# Editing a minibinder against the toxin RelE

A tryptophan on a β-strand was the most distinctive residue of this site on RelE, an addiction module toxin from Pseudomonadota. Beside it lay a lysine-rich helix and a second helix bearing glutamines, a methionine and a glutamate. All structures and effects on binding described here came from prediction, and none from experiment.

Target sequence: MSTKNKSSGLVPRSVSWVKQFKKDYKAAAKKAKADLAALQKVMQMIERRETLPPEFRDHPLTGRYPRRDGDTNCRECHVGNDWLLIYRFPDDGTVEFVRTGTHSDLFG

Starting binder, 69 residues: QKKKKKGKSKADKEKEKEFKDLLKFLKEIYKELYEELKKEKSSSLKAFLYFIYEIYRDVLEEYEEFKKQ

Modelled complex:
Amino acid sequence: MSTKNKSSGLVPRSVSWVKQFKKDYKAAAKKAKADLAALQKVMQMIERRETLPPEFRDHPLTGRYPRRDGDTNCRECHVGNDWLLIYRFPDDGTVEFVRTGTHSDLFG
Amino acid sequence: QKKKKKGKSKADKEKEKEFKDLLKFLKEIYKELYEELKKEKSSSLKAFLYFIYEIYRDVLEEYEEFKKQ
């Protein structure tokens, strides 16, 4: 329990996802280009408030992604093999998974 | 009533492998999450289980449809 930010709770976050994320996740597995085990592991680390290792290059995105009403606080991390996970924190106790896919899939 | 039976093309073999690999992977994730839930009750783990279960059901339905072709 070291340098957690402003979170007062040590419990895992509630998990939600946008409709497109389910489609993205399913597509990732079918392409065999994604390490789905790594993706699932990273999602659980975020849910558990664990610090992501530096190699995942977790960082905030400047601007909204995807375009949704009122949301500007998405983050991106790299799961390996040019595969990205985009997520956000709608509040202190919730993580919402937004998109996953290659850089080209998400930004191209 | 049996009607179509086919020798599998290379593309058909690859697609069937993709379905089977995905279904197997989803089962493994589900099993791991379920074991974690048994150790520590958590609404977030239940949400992950439900997410994986929904995907598993969707993929299974797609696979069954693929086999009918």

The binder used two helices. On the first, Leu22, Phe25 and Ile29 lay along the target from Ala29 to Gln40. On the second, Phe48 sat against the target's Val15, Met43 and Phe97, while Phe51 met its Trp17 and Tyr25. Further along, the binder's Glu54, Asp58 and Glu62 paired with target lysines. Each variant was compared with the parent sequence, meaning the best design up to that point.

## E36L and S44L

Leucines replaced the binder's Glu36, which had bonded to target Gln44 and Arg48, and Ser44, which had hydrogen-bonded to target Glu47. The predicted effect was neutral, and the parent sequence stayed.

In a shifted pose, Leu44 nestled against the target's Val15, Met43, Gln44 and Glu47. Leu36 found no lasting partner, and the binder's Glu62 lost its salt bridge to target Lys26. New packing may have offset the lost polar contacts.

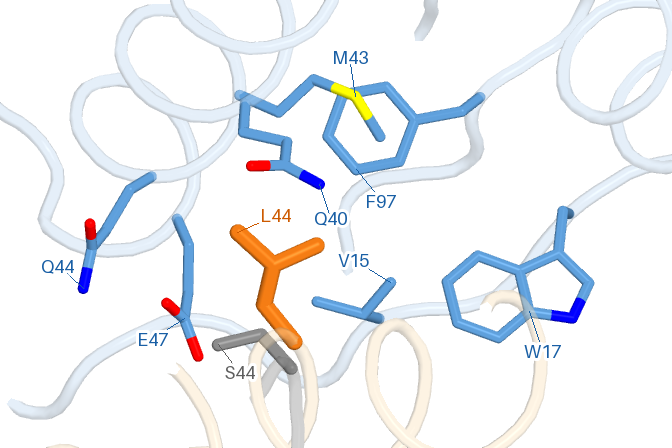
S44L near target Val15, Met43 and Glu47, with the old binder overlaid on the new pose, the old side chain gray, the new one orange and target residues blue. Dashes in these pictures mark polar contacts in a single prediction; the description keeps to bonds found in a majority of the models.

## Y34K

The binder's Tyr34, which had no stable contact with RelE, became lysine. Expected affinity was essentially unchanged, and the edit was dropped. Lys34 also stayed clear of the target, which probably explained the indifference, although binder Asp58 gained a salt bridge to target Lys26.

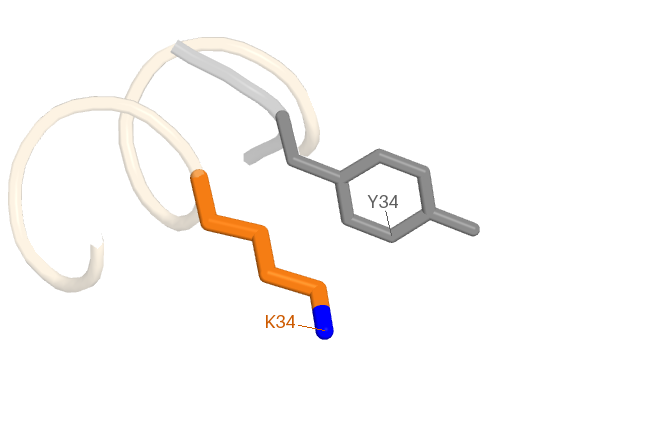
Y34K, with no target residue near enough to draw.

## S44Y and I55D

Tyrosine replaced the binder's Ser44 beside target Glu47, and aspartate replaced Ile55, which had rested on target Lys22, Tyr25 and Lys26. This variant was a far poorer predicted binder.

No reliable pose emerged. Tyrosine may have been too bulky, or aspartate may have removed useful packing against the target's aromatic ring and lysine stems. The two effects could not be separated.

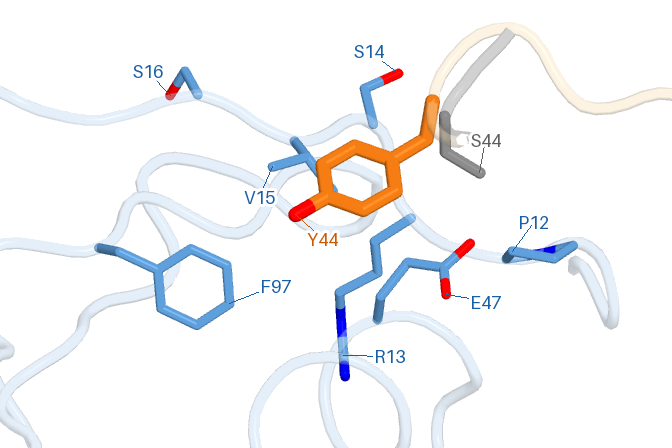
S44Y, overlaid on the earlier pose, near target Arg13, Val15, Glu47 and Phe97.

## E62L

The binder's Glu62 had formed salt bridges with target Lys26 and Lys30. Changing it to leucine brought a large predicted loss, and the binder could no longer be placed with confidence. Since this edit came alone, it suggested that a hydrophobic side chain could not stand in for a carboxylate beside these lysines.

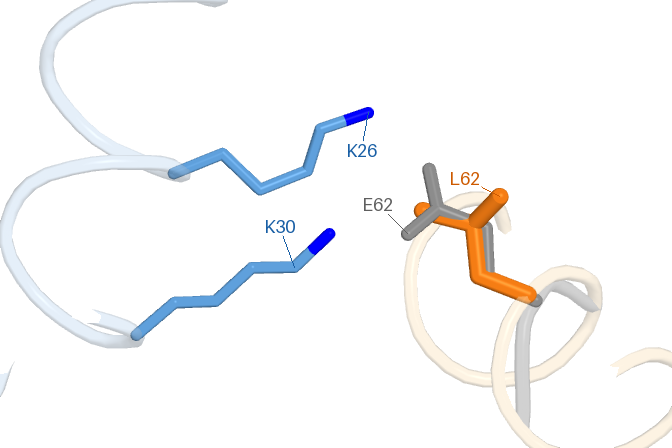
E62L, overlaid on the earlier pose, beside target Lys26 and Lys30.

## L33T and S44L

Threonine replaced the binder's Leu33, which had only grazed target Gln40 and Gln44, while leucine replaced Ser44 at target Glu47. The pair was expected to enhance affinity, and the variant became the parent sequence.

The pose shifted, with Leu44 against target Val15, Met43, Gln44 and Glu47, and Thr33 just reaching Gln40. Binder Ser42 now hydrogen-bonded to target Glu47, though some packing elsewhere was lost. Leucine plausibly covered a nonpolar patch that serine was too small to fill. However, S44L had been neutral alongside E36L, so it could not take sole credit.

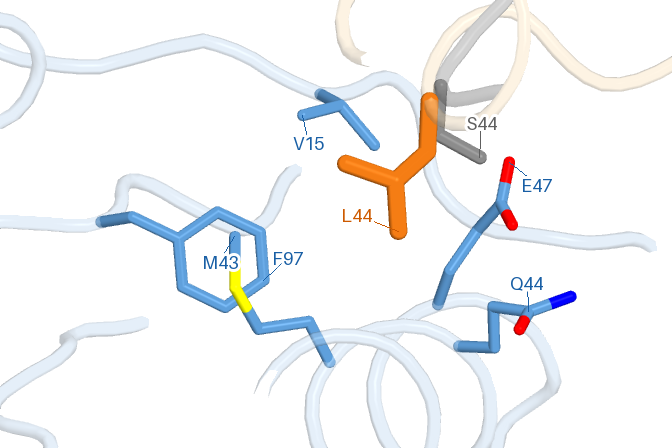
S44L among target Val15, Met43, Gln44 and Glu47, with the old binder overlaid on the new pose.

## F51M and D58E

The binder's Phe51, lying on target Trp17, Lys22 and Tyr25, became methionine, and Asp58, paired with target Lys26, became glutamate. Together they were computed to be favorable, and both were carried forward.

Met51 kept the ring's partners and added target Phe21, while Glu58 reached both Lys22 and Lys26. Elsewhere, binder Glu62 let go of target Lys30. A flexible methionine may have fitted better among the aromatics, and a longer acid may have spanned the lysines more easily, but neither edit was tried alone.

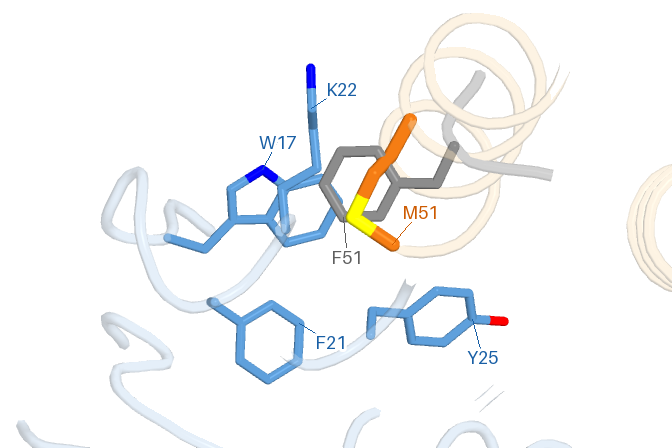
F51M among target Trp17, Phe21, Lys22 and Tyr25.

## F48W

Tryptophan replaced the binder's Phe48, which by now sat among target Trp17, Tyr25, Gln40 and Met43. The predicted effect was strongly negative.

Trp48 kept most of these neighbors but exchanged the target's Trp17 for Leu39. The larger indole probably could not settle where the phenyl ring had, suggesting that size mattered at this central position.

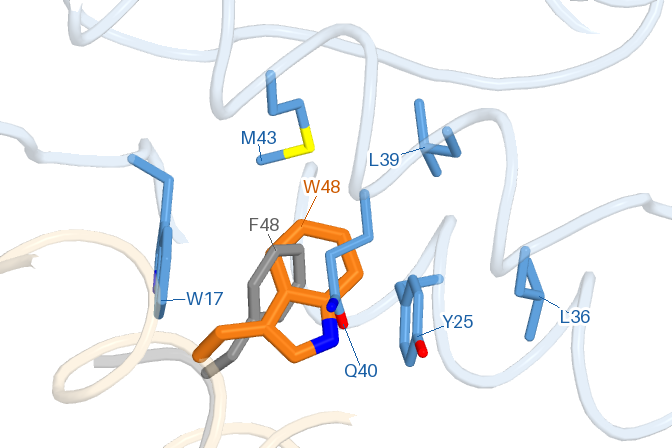
F48W amid target Trp17, Tyr25, Leu39, Gln40 and Met43.

## L22E and T33S

The binder's Leu22 had leaned on target Ala29 and Lys30, and Thr33 had come to hydrogen-bond with target Gln40. Changing them to glutamate and serine was expected to reduce affinity sharply.

Ser33 kept the hydrogen bond, whereas Glu22 touched Lys30 but left Ala29. A charge beside the target's nonpolar alanine may have been costly, though these small contact changes did not fully explain the result.

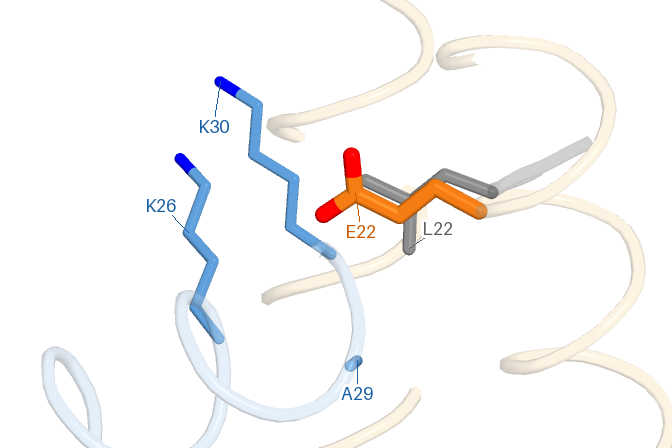
L22E near target Lys26, Ala29 and Lys30.

## L26Y and E36A

Tyrosine replaced the binder's Leu26, which had brushed target Ala29, and alanine replaced Glu36, by now without a steady partner. The result was a poorer predicted binder.

Tyr26 settled on Ala29, and Ala36 made no lasting contact. Meanwhile, hydrogen bonds from binder Thr33 to target Gln40 and from binder Ser43 to target Glu47 disappeared, although Ser43 found the target's Val15 backbone. The added bulk may have nudged the binder out of register.

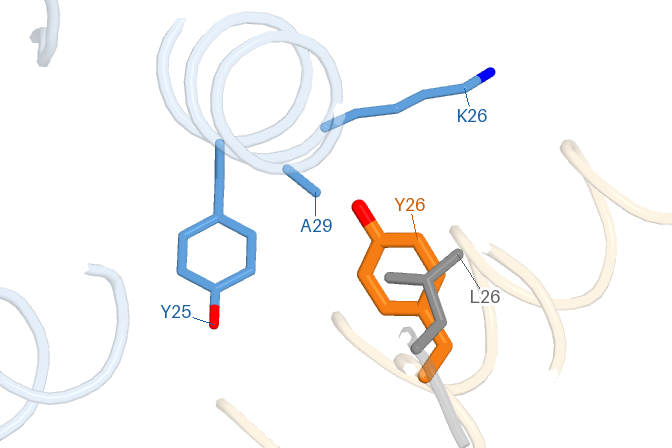
L26Y beside target Tyr25, Lys26 and Ala29.

## L22Y and I29N

The binder's Leu22, on target Ala29 and Lys30, became tyrosine, and Ile29, lightly touching target Tyr25 and Leu36, became asparagine. A large predicted loss followed.

There was no dependable pose to inspect. The ring may have crowded the target helix, or asparagine, a poor helix former, may have unsettled the binder.

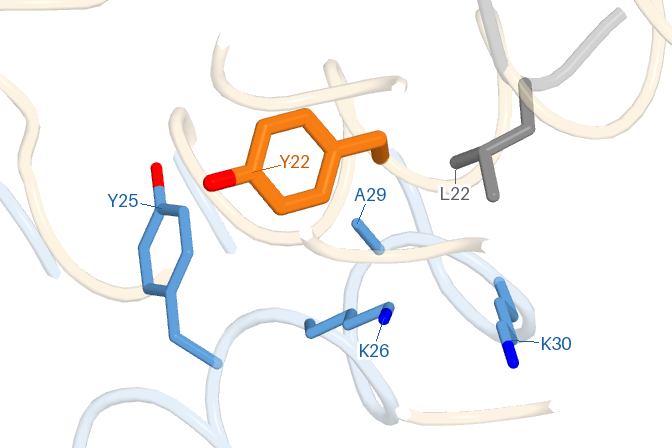
L22Y, overlaid on the earlier pose, near target Tyr25, Ala29 and Lys30.

## L22G

Glycine removed the binder's Leu22 side chain from target Ala29 and Lys30. Predicted binding hardly changed, and the parent sequence was retained.

Gly22 only skimmed those residues, but binder Leu26 moved onto target Ala29 and binder Phe25 reached Ala32. Neighbors apparently compensated, so the earlier losses involving position 22 probably reflected the incoming side chains or their companion edits more than the absence of leucine.

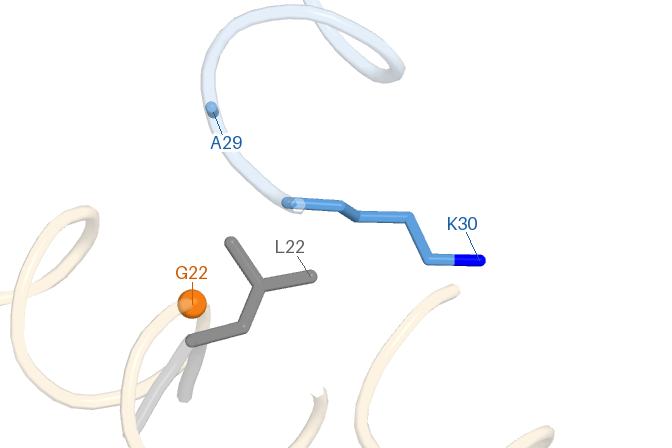
L22G opposite target Ala29 and Lys30.

## E62R

Arginine replaced the binder's Glu62, which was still salt-bridged to target Lys26. The reversal of charge was computed to be highly unfavorable.

Arg62 made only glancing contact with Lys26. Repulsion may have contributed, but uncharged leucine had also fared badly, so the likeliest common cause was the loss of negative charge near the target's lysines.

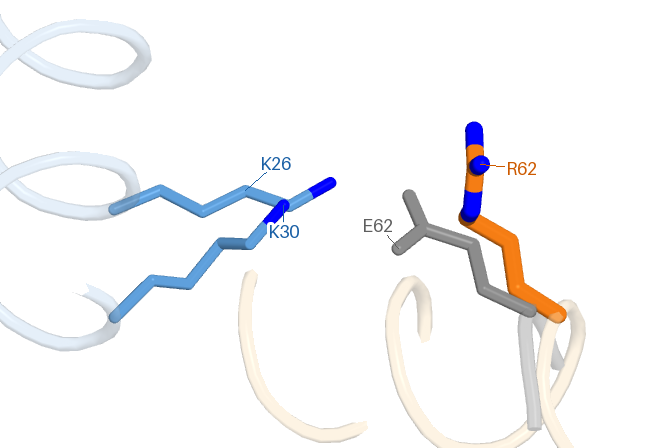
E62R beside target Lys26 and Lys30.

## A47K

The binder's Ala47, which touched target Trp17, became lysine. This gave a better predicted binder and a new parent sequence.

Lys47 lay against both Trp17 and Val15 of the target. No new salt bridge appeared, so the benefit probably came from its long hydrocarbon stem covering more of the strand while the charged tip could stay in water.

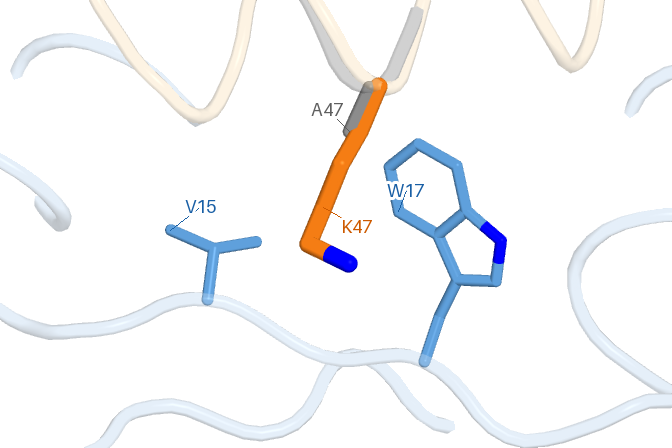
A47K against target Val15 and Trp17.

## E16Y and F25V

Tyrosine replaced the binder's Glu16, which had no regular target contact, and valine replaced Phe25, which had covered target Ala29 and Leu36. There was no clear predicted gain or loss, and neither edit was kept.

Tyr16 stayed off the target, and Val25 scarcely reached the ring's former partners. That packing apparently contributed little.

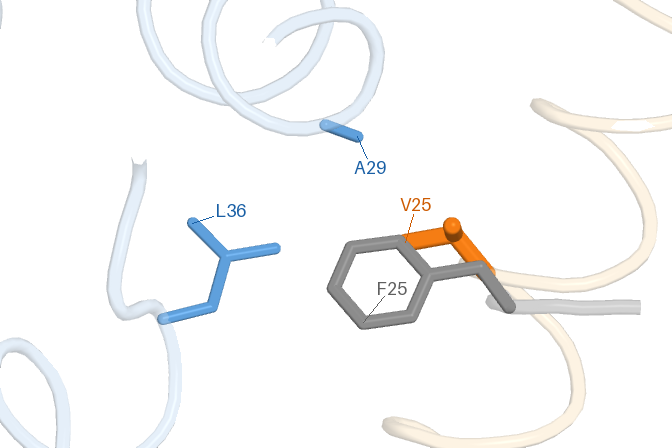
F25V near target Ala29 and Leu36.

## L22G and F25V

This variant trimmed both the binder's Leu22, on target Ala29 and Lys30, and its Phe25, on target Ala29 and Leu36. It was about as good a predicted binder as the parent sequence, which remained in place.

Gly22 made little contact, and Val25 held only Ala29. The binder's Phe19, Leu26 and Ile29 took up target Lys30, Ala29 and Leu36, respectively, suggesting that this helix had several comparable ways to pack.

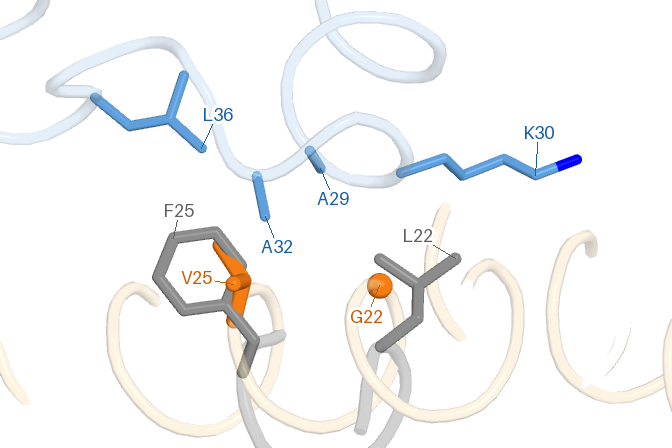
F25V and L22G near target Ala29, Lys30, Ala32 and Leu36.

## M51Y

Tyrosine replaced the binder's Met51 against target Trp17, Lys22 and Tyr25. The edit was expected to reduce affinity.

Tyr51 had the same partners, but contacts moved elsewhere: binder Leu22 and Phe25 left target Ala29, binder Ser43 lost a hydrogen bond to target Glu47, and binder Ile29 packed more broadly. A rigid ring may have fitted less easily than methionine, consistent with the earlier predicted gain that included F51M.

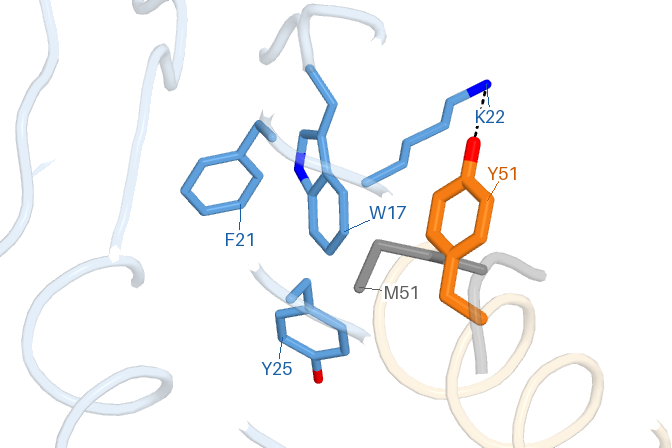
M51Y among target Trp17, Phe21, Lys22 and Tyr25.

## L22F and L44K

Phenylalanine replaced the binder's Leu22 at target Ala29 and Lys30. Lysine replaced Leu44, which had packed against target Val15, Met43 and Gln44, with a backbone hydrogen bond to Glu47. The predicted effect was severely negative.

The pose became too uncertain to assign contacts. Despite the nearby glutamate, lysine may have put a charge into a largely nonpolar patch. A ring at position 22 was equally suspect, as in the variant with L22Y.

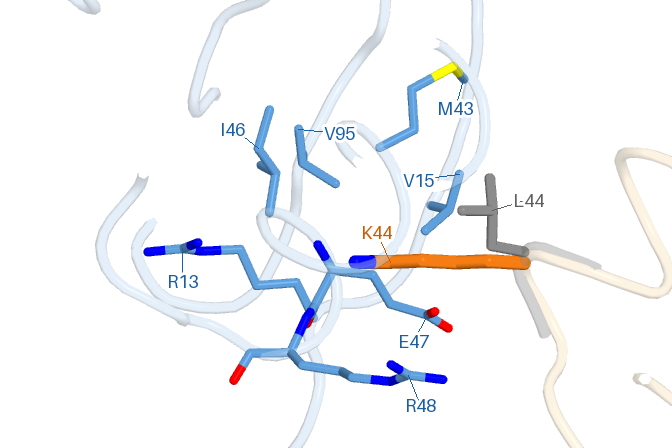
L44K, overlaid on the earlier pose, near target Arg13, Val15, Met43 and Glu47.

## E36Q

The binder's Glu36, at the fringe of target Gln40, became glutamine. Computed affinity stayed about level, and the edit was not adopted. Gln36 merely brushed target Gln40 and Gln44, so charge here seemed unimportant in this pose.

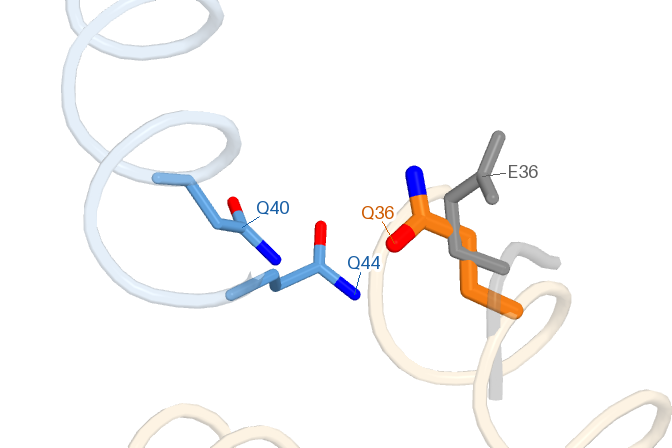
E36Q near target Gln40 and Gln44.

## F25V and I29Q

Valine replaced the binder's Phe25 on target Ala29 and Leu36, and glutamine replaced Ile29, which had lightly touched target Tyr25 and Leu36. The predicted effect was negligible, leaving the parent sequence unchanged.

Val25 kept Ala29, while Gln29 lay on Leu36 and hydrogen-bonded to target Gln40. The new bond brought no evident benefit, perhaps because both amides could bond just as well to water.

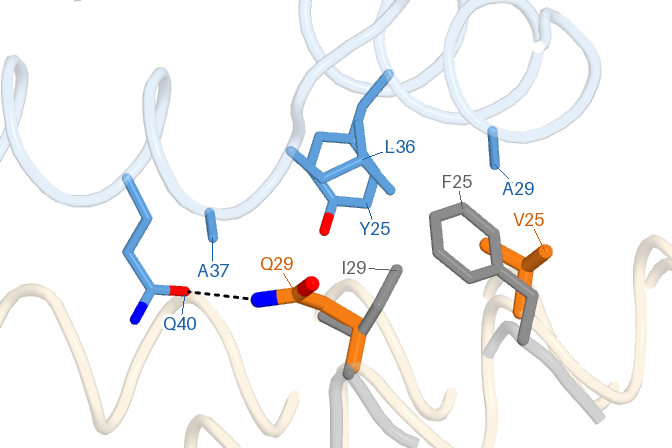
I29Q and F25V near target Tyr25, Ala29, Leu36 and Gln40.

## The best design

The best design carried L33T, S44L, A47K, F51M and D58E. It was a far better predicted binder than the starting design, with a confidently modelled interface.

Final sequence: QKKKKKGKSKADKEKEKEFKDLLKFLKEIYKETYEELKKEKSSLLKKFLYMIYEIYREVLEEYEEFKKQ

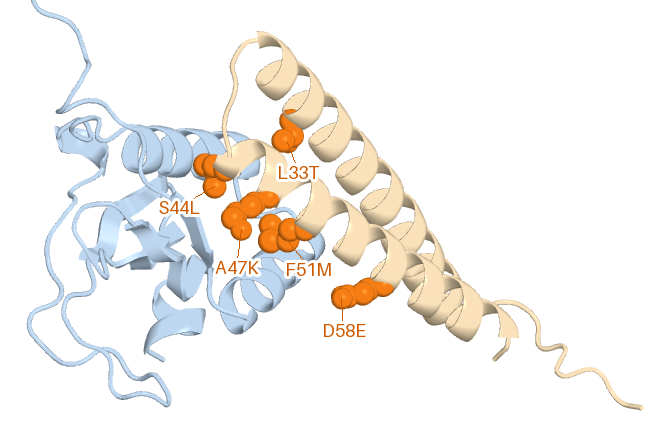
The final complex, with the target pale blue, the binder pale orange and side chains differing from the start as orange spheres.

## What the predictions favored against RelE

The binder's second helix appeared to carry the interface. The predictions favored leucine at binder position 44 against target Val15 and Met43, and lysine at 47 along target Val15 and Trp17. Around the target's Trp17 and Tyr25, they preferred phenylalanine to tryptophan at binder position 48 and methionine to tyrosine at 51, with Ile55 continuing the nonpolar stripe.

The target's Lys22 and Lys26 were met by glutamates at binder positions 54, 58 and 62. The evidence was clearest at 62, where both leucine and arginine brought large predicted losses.

The first helix tolerated smaller side chains at 22 and 25, while its Thr33 hydrogen-bonded to target Gln40. The predictions disfavored variants with glutamate or an aromatic ring at binder position 22, tyrosine at 26, asparagine at 29, tyrosine or lysine at 44, or aspartate at 55, although each of these was seen only alongside another edit.